# A minibinder against the helix and strand surface of ENV88_05920

The target is the UPF0248 protein ENV88_05920 from Thermofilaceae, and the sequence used here may be one domain of it.

Target sequence: MKDFFSRVLWDSSLDREKVWVRYISRGSARGYEEFTGADVLRVARDGVVVSKGSAEKYIPYHRIVEIRYGGKEGRVIFLKSEGIYGFRP

Starting minibinder, 89 residues: SRNIRREARQFRRILRQNGYSDRQFARAMRAVIELYESLAYAMGGRRPSRAQLRRAVRLTRRNLRARGIRLPDEAFRVARRLFEALFAQ

Modelled complex:
């Protein structure tokens, strides 16, 4: 996870806006929320910090359940329920 | 190192001049260090490009804005020198 989000921050060949992420959020109506790679502010050891409105939110990697490249309809990079992990665009 | 300490003192002075506390300075420095660490990790021993250094400064500004800290351009010229000093050690 850390390696992937570090690329989101620093790799200009990767289109950040095409990185789509879904995570568990128990306070939301659906039980999950989303962000894009363009929302990423910092990458920590065990989670990612994202911009949310005018504030920031820390999202632990273990809450991330799906990552796609090419938006919500894009290629699967990570799918926790299927044991899928690892992609190099 | 002596260069890192010098630039950090300048950064602190600018924050104080703009009405920010030492606690807010510590938070700002933490953001710089975390961005440095993630970029250094992504570079794997290589030097960052000028474009990557400019992006590190832009991300510093974004991270500070998310915490309610707004600074003049002078502060971000110091931040760039901080990144350069960190990569020179």
């Amino acid at each position: 996870m850390k390696d992937f989000f570090s690329r989101v921050l620093w790799d200009s060949s990767l289109d950040r806006e095409k990185v789509w992420v879904r995570y568990i959020s128990r306070g939301s109506a659906r039980g999950y929320e989303e962000f894009t790679g363009a929302d990423v502010l910092r990458v920590a050891r065990d989670g990612v910090v994202v911009s949310k409105g005018s504030a920031e939110k820390y999202i632990p990697y273990h809450r991330i359940v799906e990552i796609r490249y090419g938006g919500k309809e894009g290629r699967v990079i990570f799918l926790k329920s299927e044991g899928i992990y690892g992609f190099r665009p | 190192s002596r260069n890192i300490r010098r630039e950090a003192r300048q950064f602190r002075r600018i924050l104080r001049q703009n009405g920010y506390s030492d606690r807010q300075f510590a938070r700002a420095m933490r953001a710089v260090i975390e961005l440095y660490e993630s970029l250094a990790y992504a570079m794997g021993g290589r030097r960052p490009s000028r474009a990557q250094l400019r992006r590190a400064v832009r991300l510093t500004r974004r991270n500070l804005r998310a915490r309610g800290i707004r600074l003049p351009d002078e502060a971000f010229r110091v931040a760039r020198r901080l990144f350069e000093a960190l990569f020179a050690q």

The site joins a target helix carrying Leu9 and Trp10 to a strand carrying Leu41, Arg42 and Val43, with Glu56 nearby. The binder faces it with helices 2 and 3. All structures and outcomes here come from computation, and none is measured. Each step makes one replacement in the parent, the best design so far, and is compared with that parent.

## Around target Trp10

Step 1 is p.Ser38Val, in binder helix 2, where the serine hydrogen-bonds to target Trp10. The predicted effect on the binder's hold on the target: much looser. The variant has no reliable bound arrangement. Valine lacks a hydroxyl, so loss of the hydrogen bond is a likely cause. The starting design remains the parent.

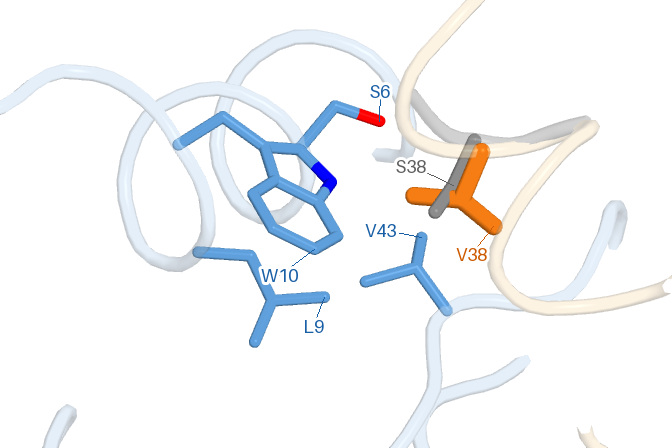
The p.Ser38Val site, with the old side chain gray, the new one orange, and target Ser6, Leu9, Trp10 and Val43 blue. Here and below, any dashes link polar atoms that lie close in one sampled model; the text goes by what most predictions agree on, which may be fewer bonds.

Step 2, p.Arg62His, replaces a helix 3 arginine that hydrogen-bonds to the backbone of target Ala38 and rests against Leu41. Incorporating it is expected to reduce affinity. The binder's placement becomes uncertain; histidine may be too short to reach that backbone. Arg62 stays.

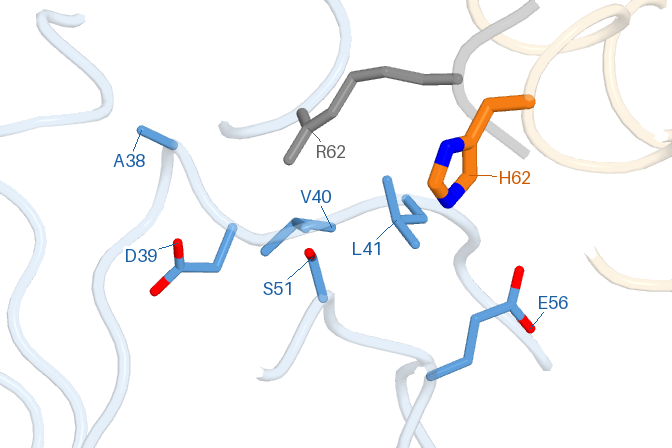
p.Arg62His beside target Ala38, Asp39, Val40 and Leu41.

Step 3, p.Leu39Arg, alters a helix 2 leucine lying against target Trp10. With this replacement, the complex is predicted to form far less readily. No dependable geometry emerges, plausibly because a long, charged side chain makes a poor cover for the largely nonpolar indole ring. Leu39 is kept.

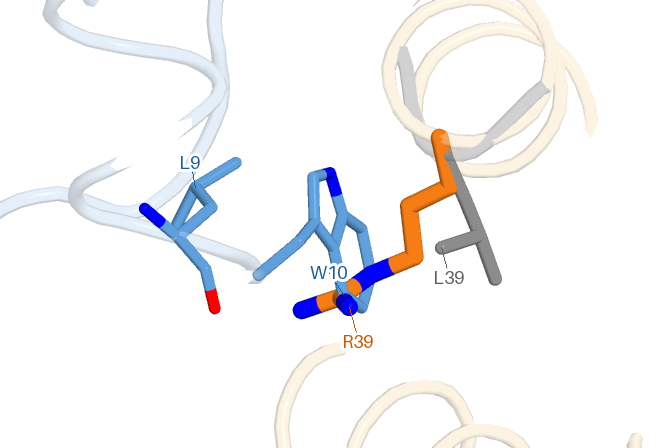
p.Leu39Arg laid onto the parent's pose, near target Leu9 and Trp10.

Step 4, p.Tyr41Ser, shortens a helix 2 residue that leans on target Asp3 and hydrogen-bonds to it. Computed for this replacement: much tighter binding. Ser41 only grazes Asp3, so the contacts do not explain the gain. Perhaps the bulky ring hinders seating of the helix. This variant becomes the parent.

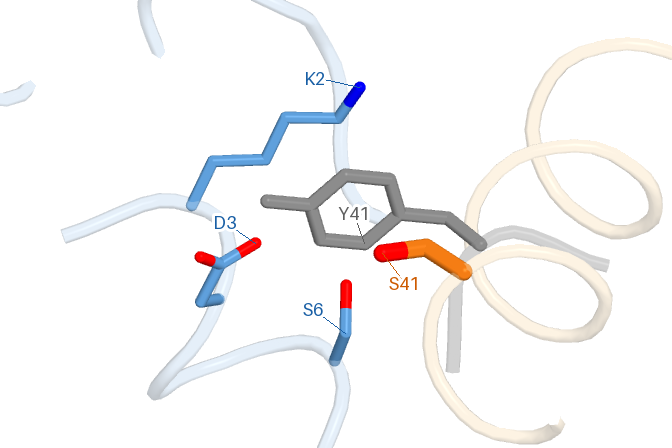
p.Tyr41Ser facing target Lys2, Asp3 and Ser6.

Step 5, p.Ser38Glu, returns to the binder serine bonded to target Trp10. In the modelled complex, this is an affinity-reducing change. Glu38 forms a salt bridge with target Lys2 and touches Trp10 and Val43, while binder Gln52 gains a hydrogen bond to the Trp10 backbone. However, binder Glu34 and Leu35 lose their packing against target Arg42, as does binder Arg67 against target Glu56. The longer side chain may shift the binder, besides forfeiting the serine's bond. Ser38 stays.

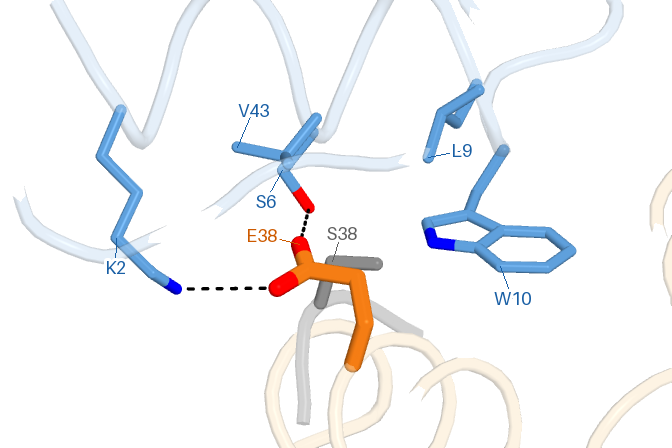
p.Ser38Glu among target Lys2, Trp10 and Val43.

## Along the target strand at Leu41 and Arg42

Step 6 tries p.Leu35Tyr in helix 2, where the parent's leucine spans target Trp10 and Arg42. Binding drops, per the model. Tyr35 keeps those contacts and hydrogen-bonds to the backbone of target Leu41, and binder Ser38 and Gln52 gain contacts with Trp10. Yet binder Glu34 loses its packing and salt bridge with Arg42, and binder Arg62 its bond to target Ala38. Accommodating the larger ring seems to cost more than it returns, and the parent stands.

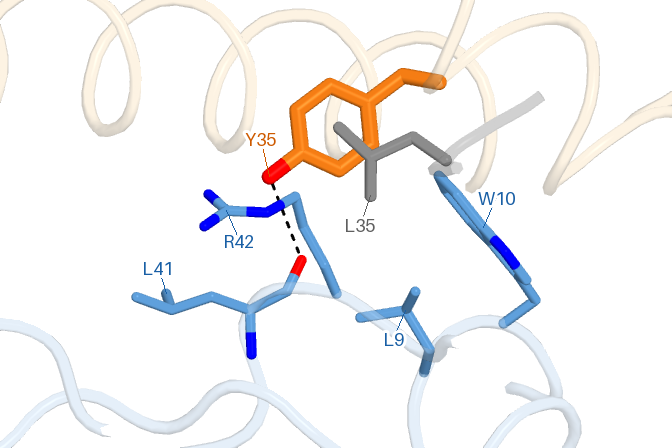
p.Leu35Tyr with target Trp10, Leu41 and Arg42.

Step 7 is p.Leu59Gln, at a helix 3 leucine covering target Leu9 and Trp10. The predicted hold on the target: looser. Gln59 still meets Leu9 and hydrogen-bonds to the backbone of target Val40 and Leu41, but leaves Trp10. Binder Arg62 also bonds to the Val40 backbone and comes near the like-charged target Arg16. The added polar contacts probably cannot repay the lost nonpolar cover and possible repulsion. Leu59 is retained.

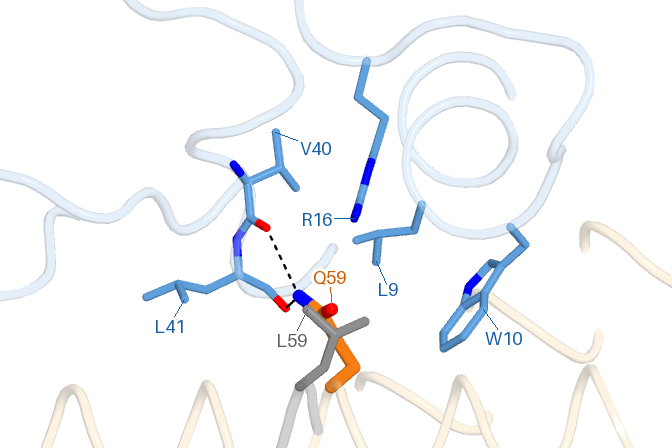
p.Leu59Gln near target Leu9, Trp10, Arg16, Val40 and Leu41.

Step 8, p.Ala31Asp, changes a helix 2 alanine that just brushes target Arg42. Incorporating it is expected to reduce affinity sharply. The bound arrangement is unresolved, despite the opposite charge on offer. Aspartate favors helices less than alanine does and is costly to shield from water; either could matter. Ala31 stays.

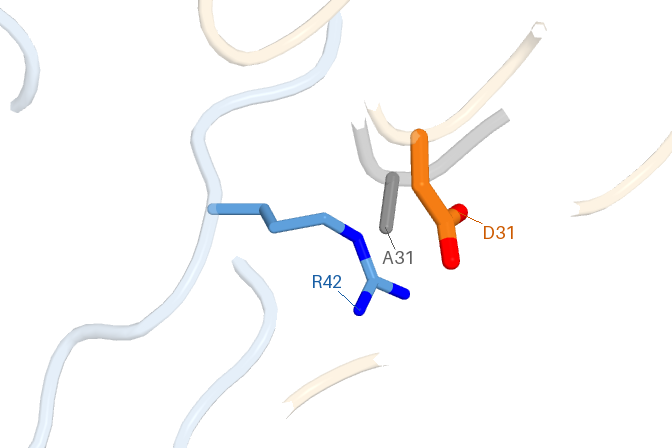
p.Ala31Asp opposite target Arg42.

Step 9, p.Asn63Val, replaces a helix 3 asparagine that touches target Leu41 and hydrogen-bonds to both its backbone and target Arg42. With valine here, the complex is predicted to form far less readily. Val63 keeps only the Leu41 packing, although binder Ser38 and Gln52 gain contacts with target Trp10. The amide's bonds to the strand are the likely missing piece. The parent is unchanged.

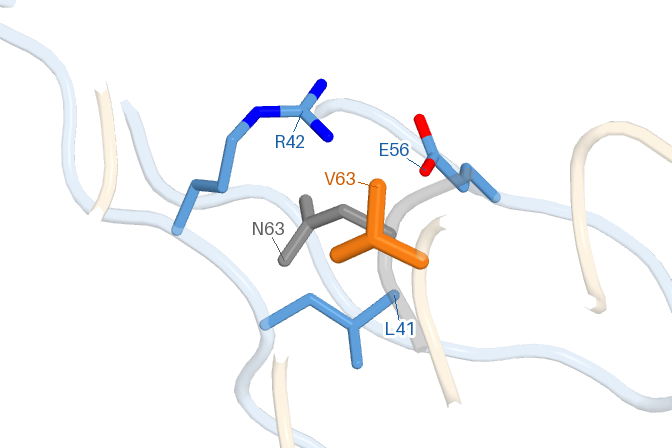
p.Asn63Val beside target Leu41, Arg42 and Glu56.

Step 10, p.Leu35Ala, trims the binder leucine between target Trp10 and Arg42. Computed for this variant: much weaker binding. It cannot be placed with confidence. A methyl group probably leaves a gap where leucine connects the helical and strand parts of the site. Leu35 is kept.

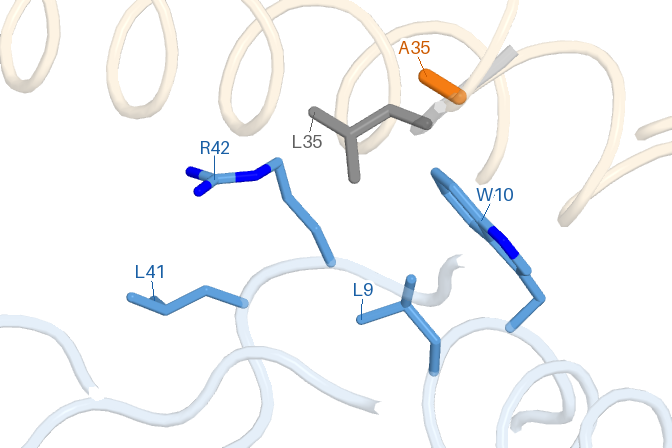
p.Leu35Ala with target Leu9, Trp10, Leu41 and Arg42.

Step 11, p.Arg62Phe, revisits the binder arginine that reaches the backbone of target Ala38 and lies along Leu41. It is modelled as a strongly affinity-reducing change. Phe62 preserves the Leu41 contact but cannot make the hydrogen bond. Taken with histidine, this suggests a need for a long, flexible donor. Arg62 remains.

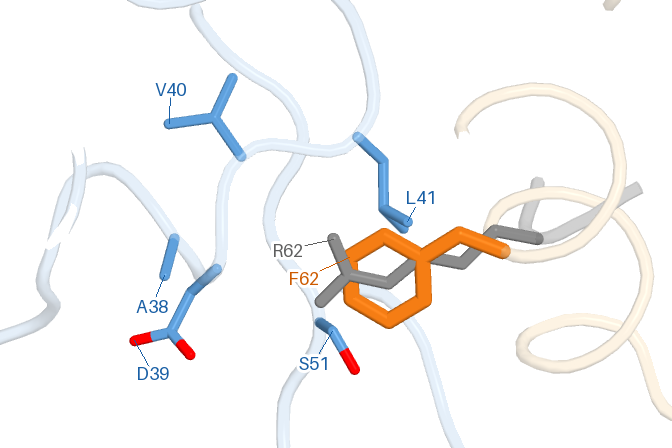
p.Arg62Phe near target Ala38, Val40 and Leu41.

Step 12 tries p.Asn63Leu, at the binder amide bonded to target Leu41 and Arg42. Binding drops steeply, per the model. Leu63 touches both residues without hydrogen-bonding to either. Binder Gln52 gains a bond to the target Trp10 backbone and binder Leu59 reaches Leu41, while binder Leu35 loses Arg42. As with valine, nonpolar contact appears to be no substitute for the amide's bonds. Asn63 stays.

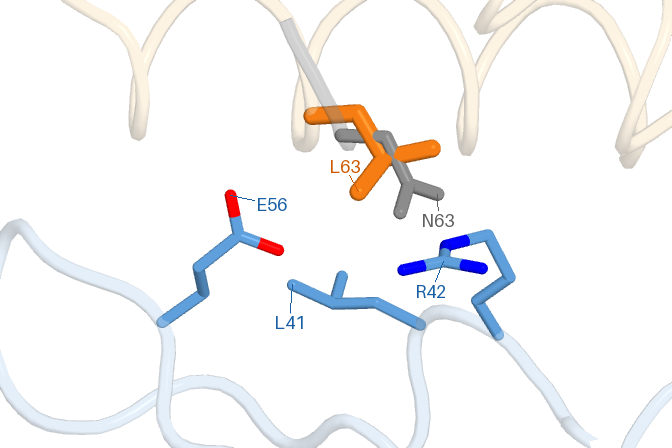
p.Asn63Leu facing target Leu41, Arg42 and Glu56.

## The middle of binder helix 2

Step 13 is p.Ser38Phe, exchanging the hydroxyl bonded to target Trp10 for an aromatic ring. The predicted effect on the binder's hold: much looser. No trustworthy complex results. The ring cannot replace the hydrogen bond and probably crowds the site too. The parent stands.

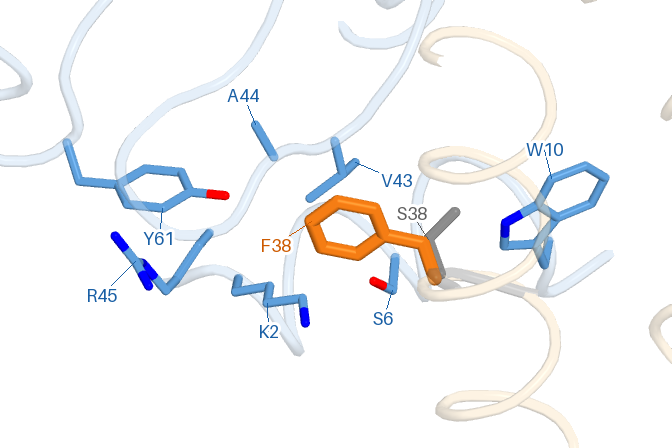
p.Ser38Phe laid onto the parent's pose, among target Lys2, Ser6, Trp10 and Val43.

Step 14, p.Ser38Pro, replaces the same partner of target Trp10. Incorporating it is expected to reduce affinity greatly. The model settles on no reliable placement. Proline lacks the hydroxyl, and with no backbone amide hydrogen it may also distort helix 2. It is not carried forward.

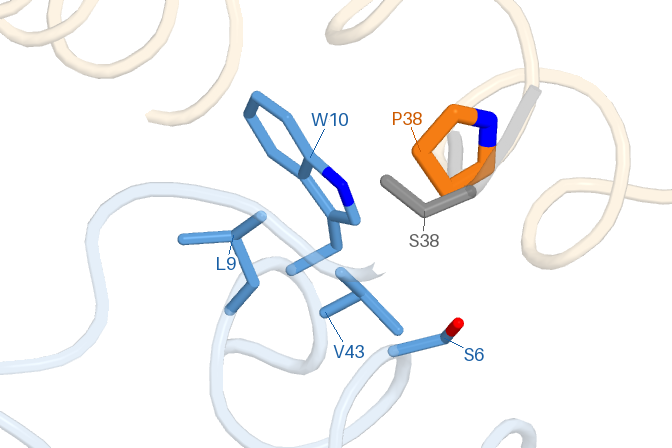
p.Ser38Pro near target Ser6, Leu9, Trp10 and Val43.

Step 15, p.Ser38Gln, puts a longer, neutral polar group in place of the serine bonded to target Trp10. The complex is predicted to form less readily. Gln38 instead meets target Val43 and bonds to its backbone, and binder Gln52 bonds to the Trp10 backbone. Target Arg42 loses its packing with binder Glu34 and Leu35, along with the Glu34 salt bridge. As with glutamate, extra length seems to unsettle neighboring contacts. Ser38 is retained.

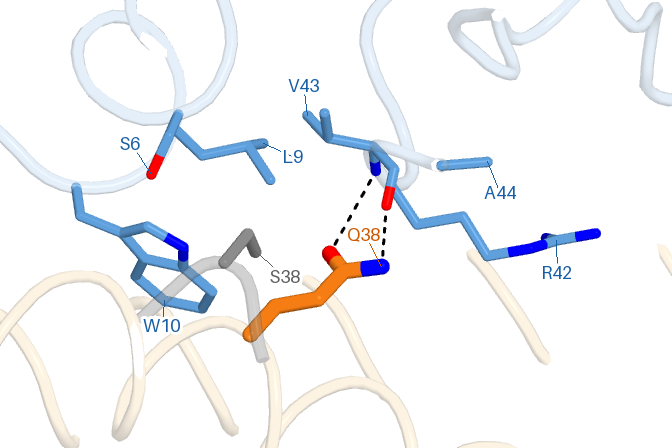
p.Ser38Gln with target Trp10, Arg42 and Val43.

Step 16, p.Ala31Gly, removes the binder methyl group that lightly touches target Arg42. Computed for this replacement: much weaker binding. Gly31 has no persistent target contact, but so small a loss hardly explains the result. Glycine and aspartate both form helices less readily than alanine, which suggests a shared structural cause. Ala31 stays.

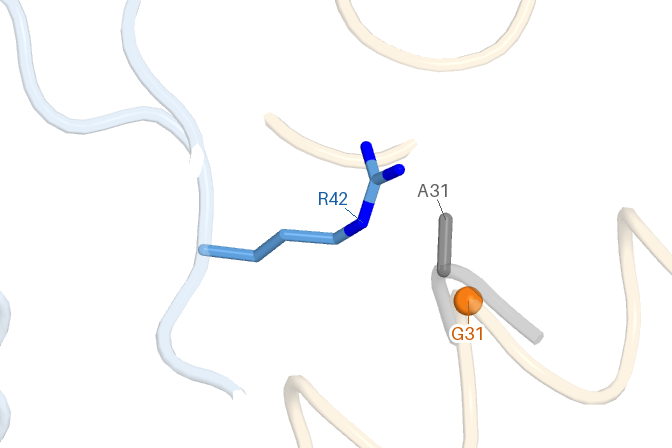
p.Ala31Gly beside target Arg42.

Step 17, p.Leu35His, places a polar ring where the binder leucine contacts target Trp10 and Arg42. This is predicted to be a strongly affinity-reducing change. Its contacts cannot be assigned reliably. Together with alanine and tyrosine, it points to a space suited to a medium-sized nonpolar side chain. The parent is unchanged.

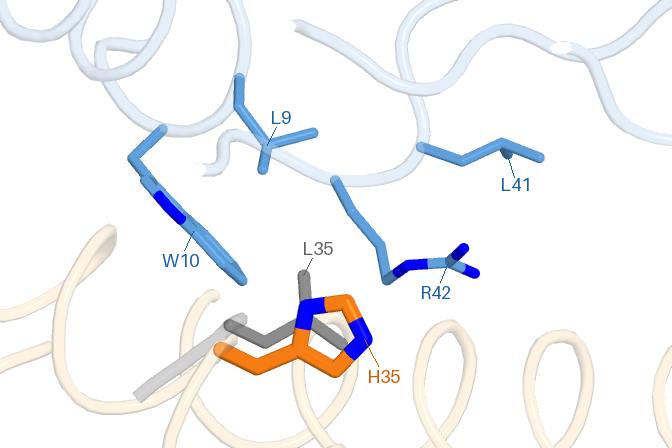
p.Leu35His among target Leu9, Trp10, Leu41 and Arg42.

## The ends of the interface

Step 18 tries p.Ala42Tyr, farther along helix 2, where the alanine touches only target Trp10. Binding rises substantially, per the model. Tyr42 keeps that contact and extends across target Arg7 and Asp11. The broad ring likely covers surface that alanine cannot reach, with a hydroxyl compatible with the charged surroundings. This variant, which also carries Ser41, becomes the parent.

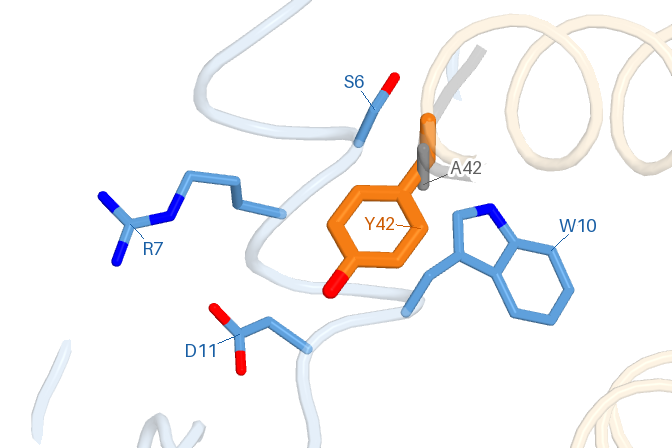
p.Ala42Tyr with target Ser6, Arg7, Trp10 and Asp11.

Step 19 is p.Arg67Leu, at a helix 3 arginine that lies against target Glu56 and forms a salt bridge with it, but also sits near the positive target Arg42. The predicted hold on the target: tighter. Leu67 still rests on Glu56, which now forms a salt bridge with binder Arg27 in helix 2. The gain plausibly comes from relieving repulsion while Glu56 keeps a charged partner. The replacement is carried forward.

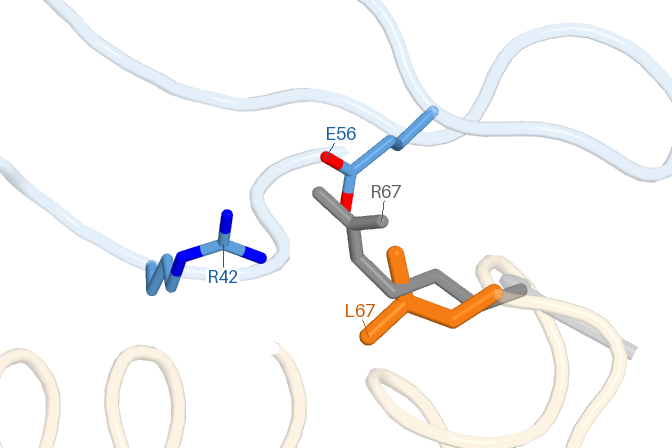
p.Arg67Leu near target Arg42 and Glu56.

## The interface as a whole

The best design in the series is p.Tyr41Ser + p.Ala42Tyr + p.Arg67Leu. It is predicted to bind much more tightly than the start, and its interface is modelled with confidence.

Final sequence: SRNIRREARQFRRILRQNGYSDRQFARAMRAVIELYESLASYMGGRRPSRAQLRRAVRLTRRNLRALGIRLPDEAFRVARRLFEALFAQ

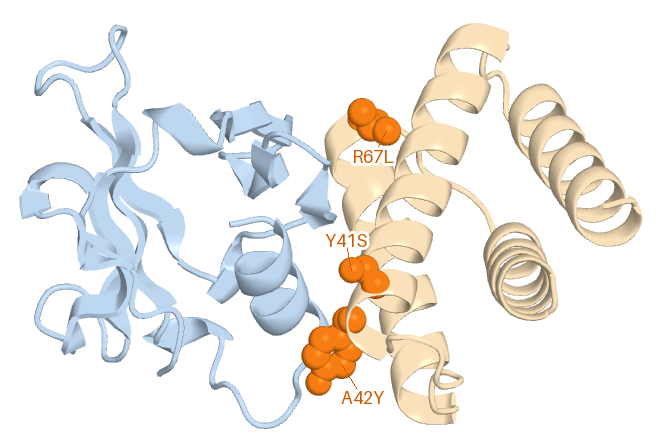
The final complex, with the target pale blue, the binder pale orange, and the side chains from p.Tyr41Ser + p.Ala42Tyr + p.Arg67Leu as orange spheres.

The predictions favor surrounding target Trp10 with leucines at binder positions 35, 39 and 59, a tyrosine at 42, and a small hydrogen-bonding serine at 38. Longer polar residues at 38 fare worse, and the nonpolar ones tried fare worse still. Toward the target strand, they favor the hydrogen bonds of binder Asn63 and the long reach of Arg62. Near target Arg42, they favor a helix-forming alanine at binder position 31, undisturbed contacts from Glu34, and an uncharged leucine at 67.

They disfavor tyrosine at binder position 41, polar or charged substitutes for the leucines around Trp10, helix-weakening residues in helix 2, and nonpolar groups in place of those that hydrogen-bond to the target backbone. In these models, a new polar contact does not pay when it displaces the central contacts with target Trp10 or Arg42.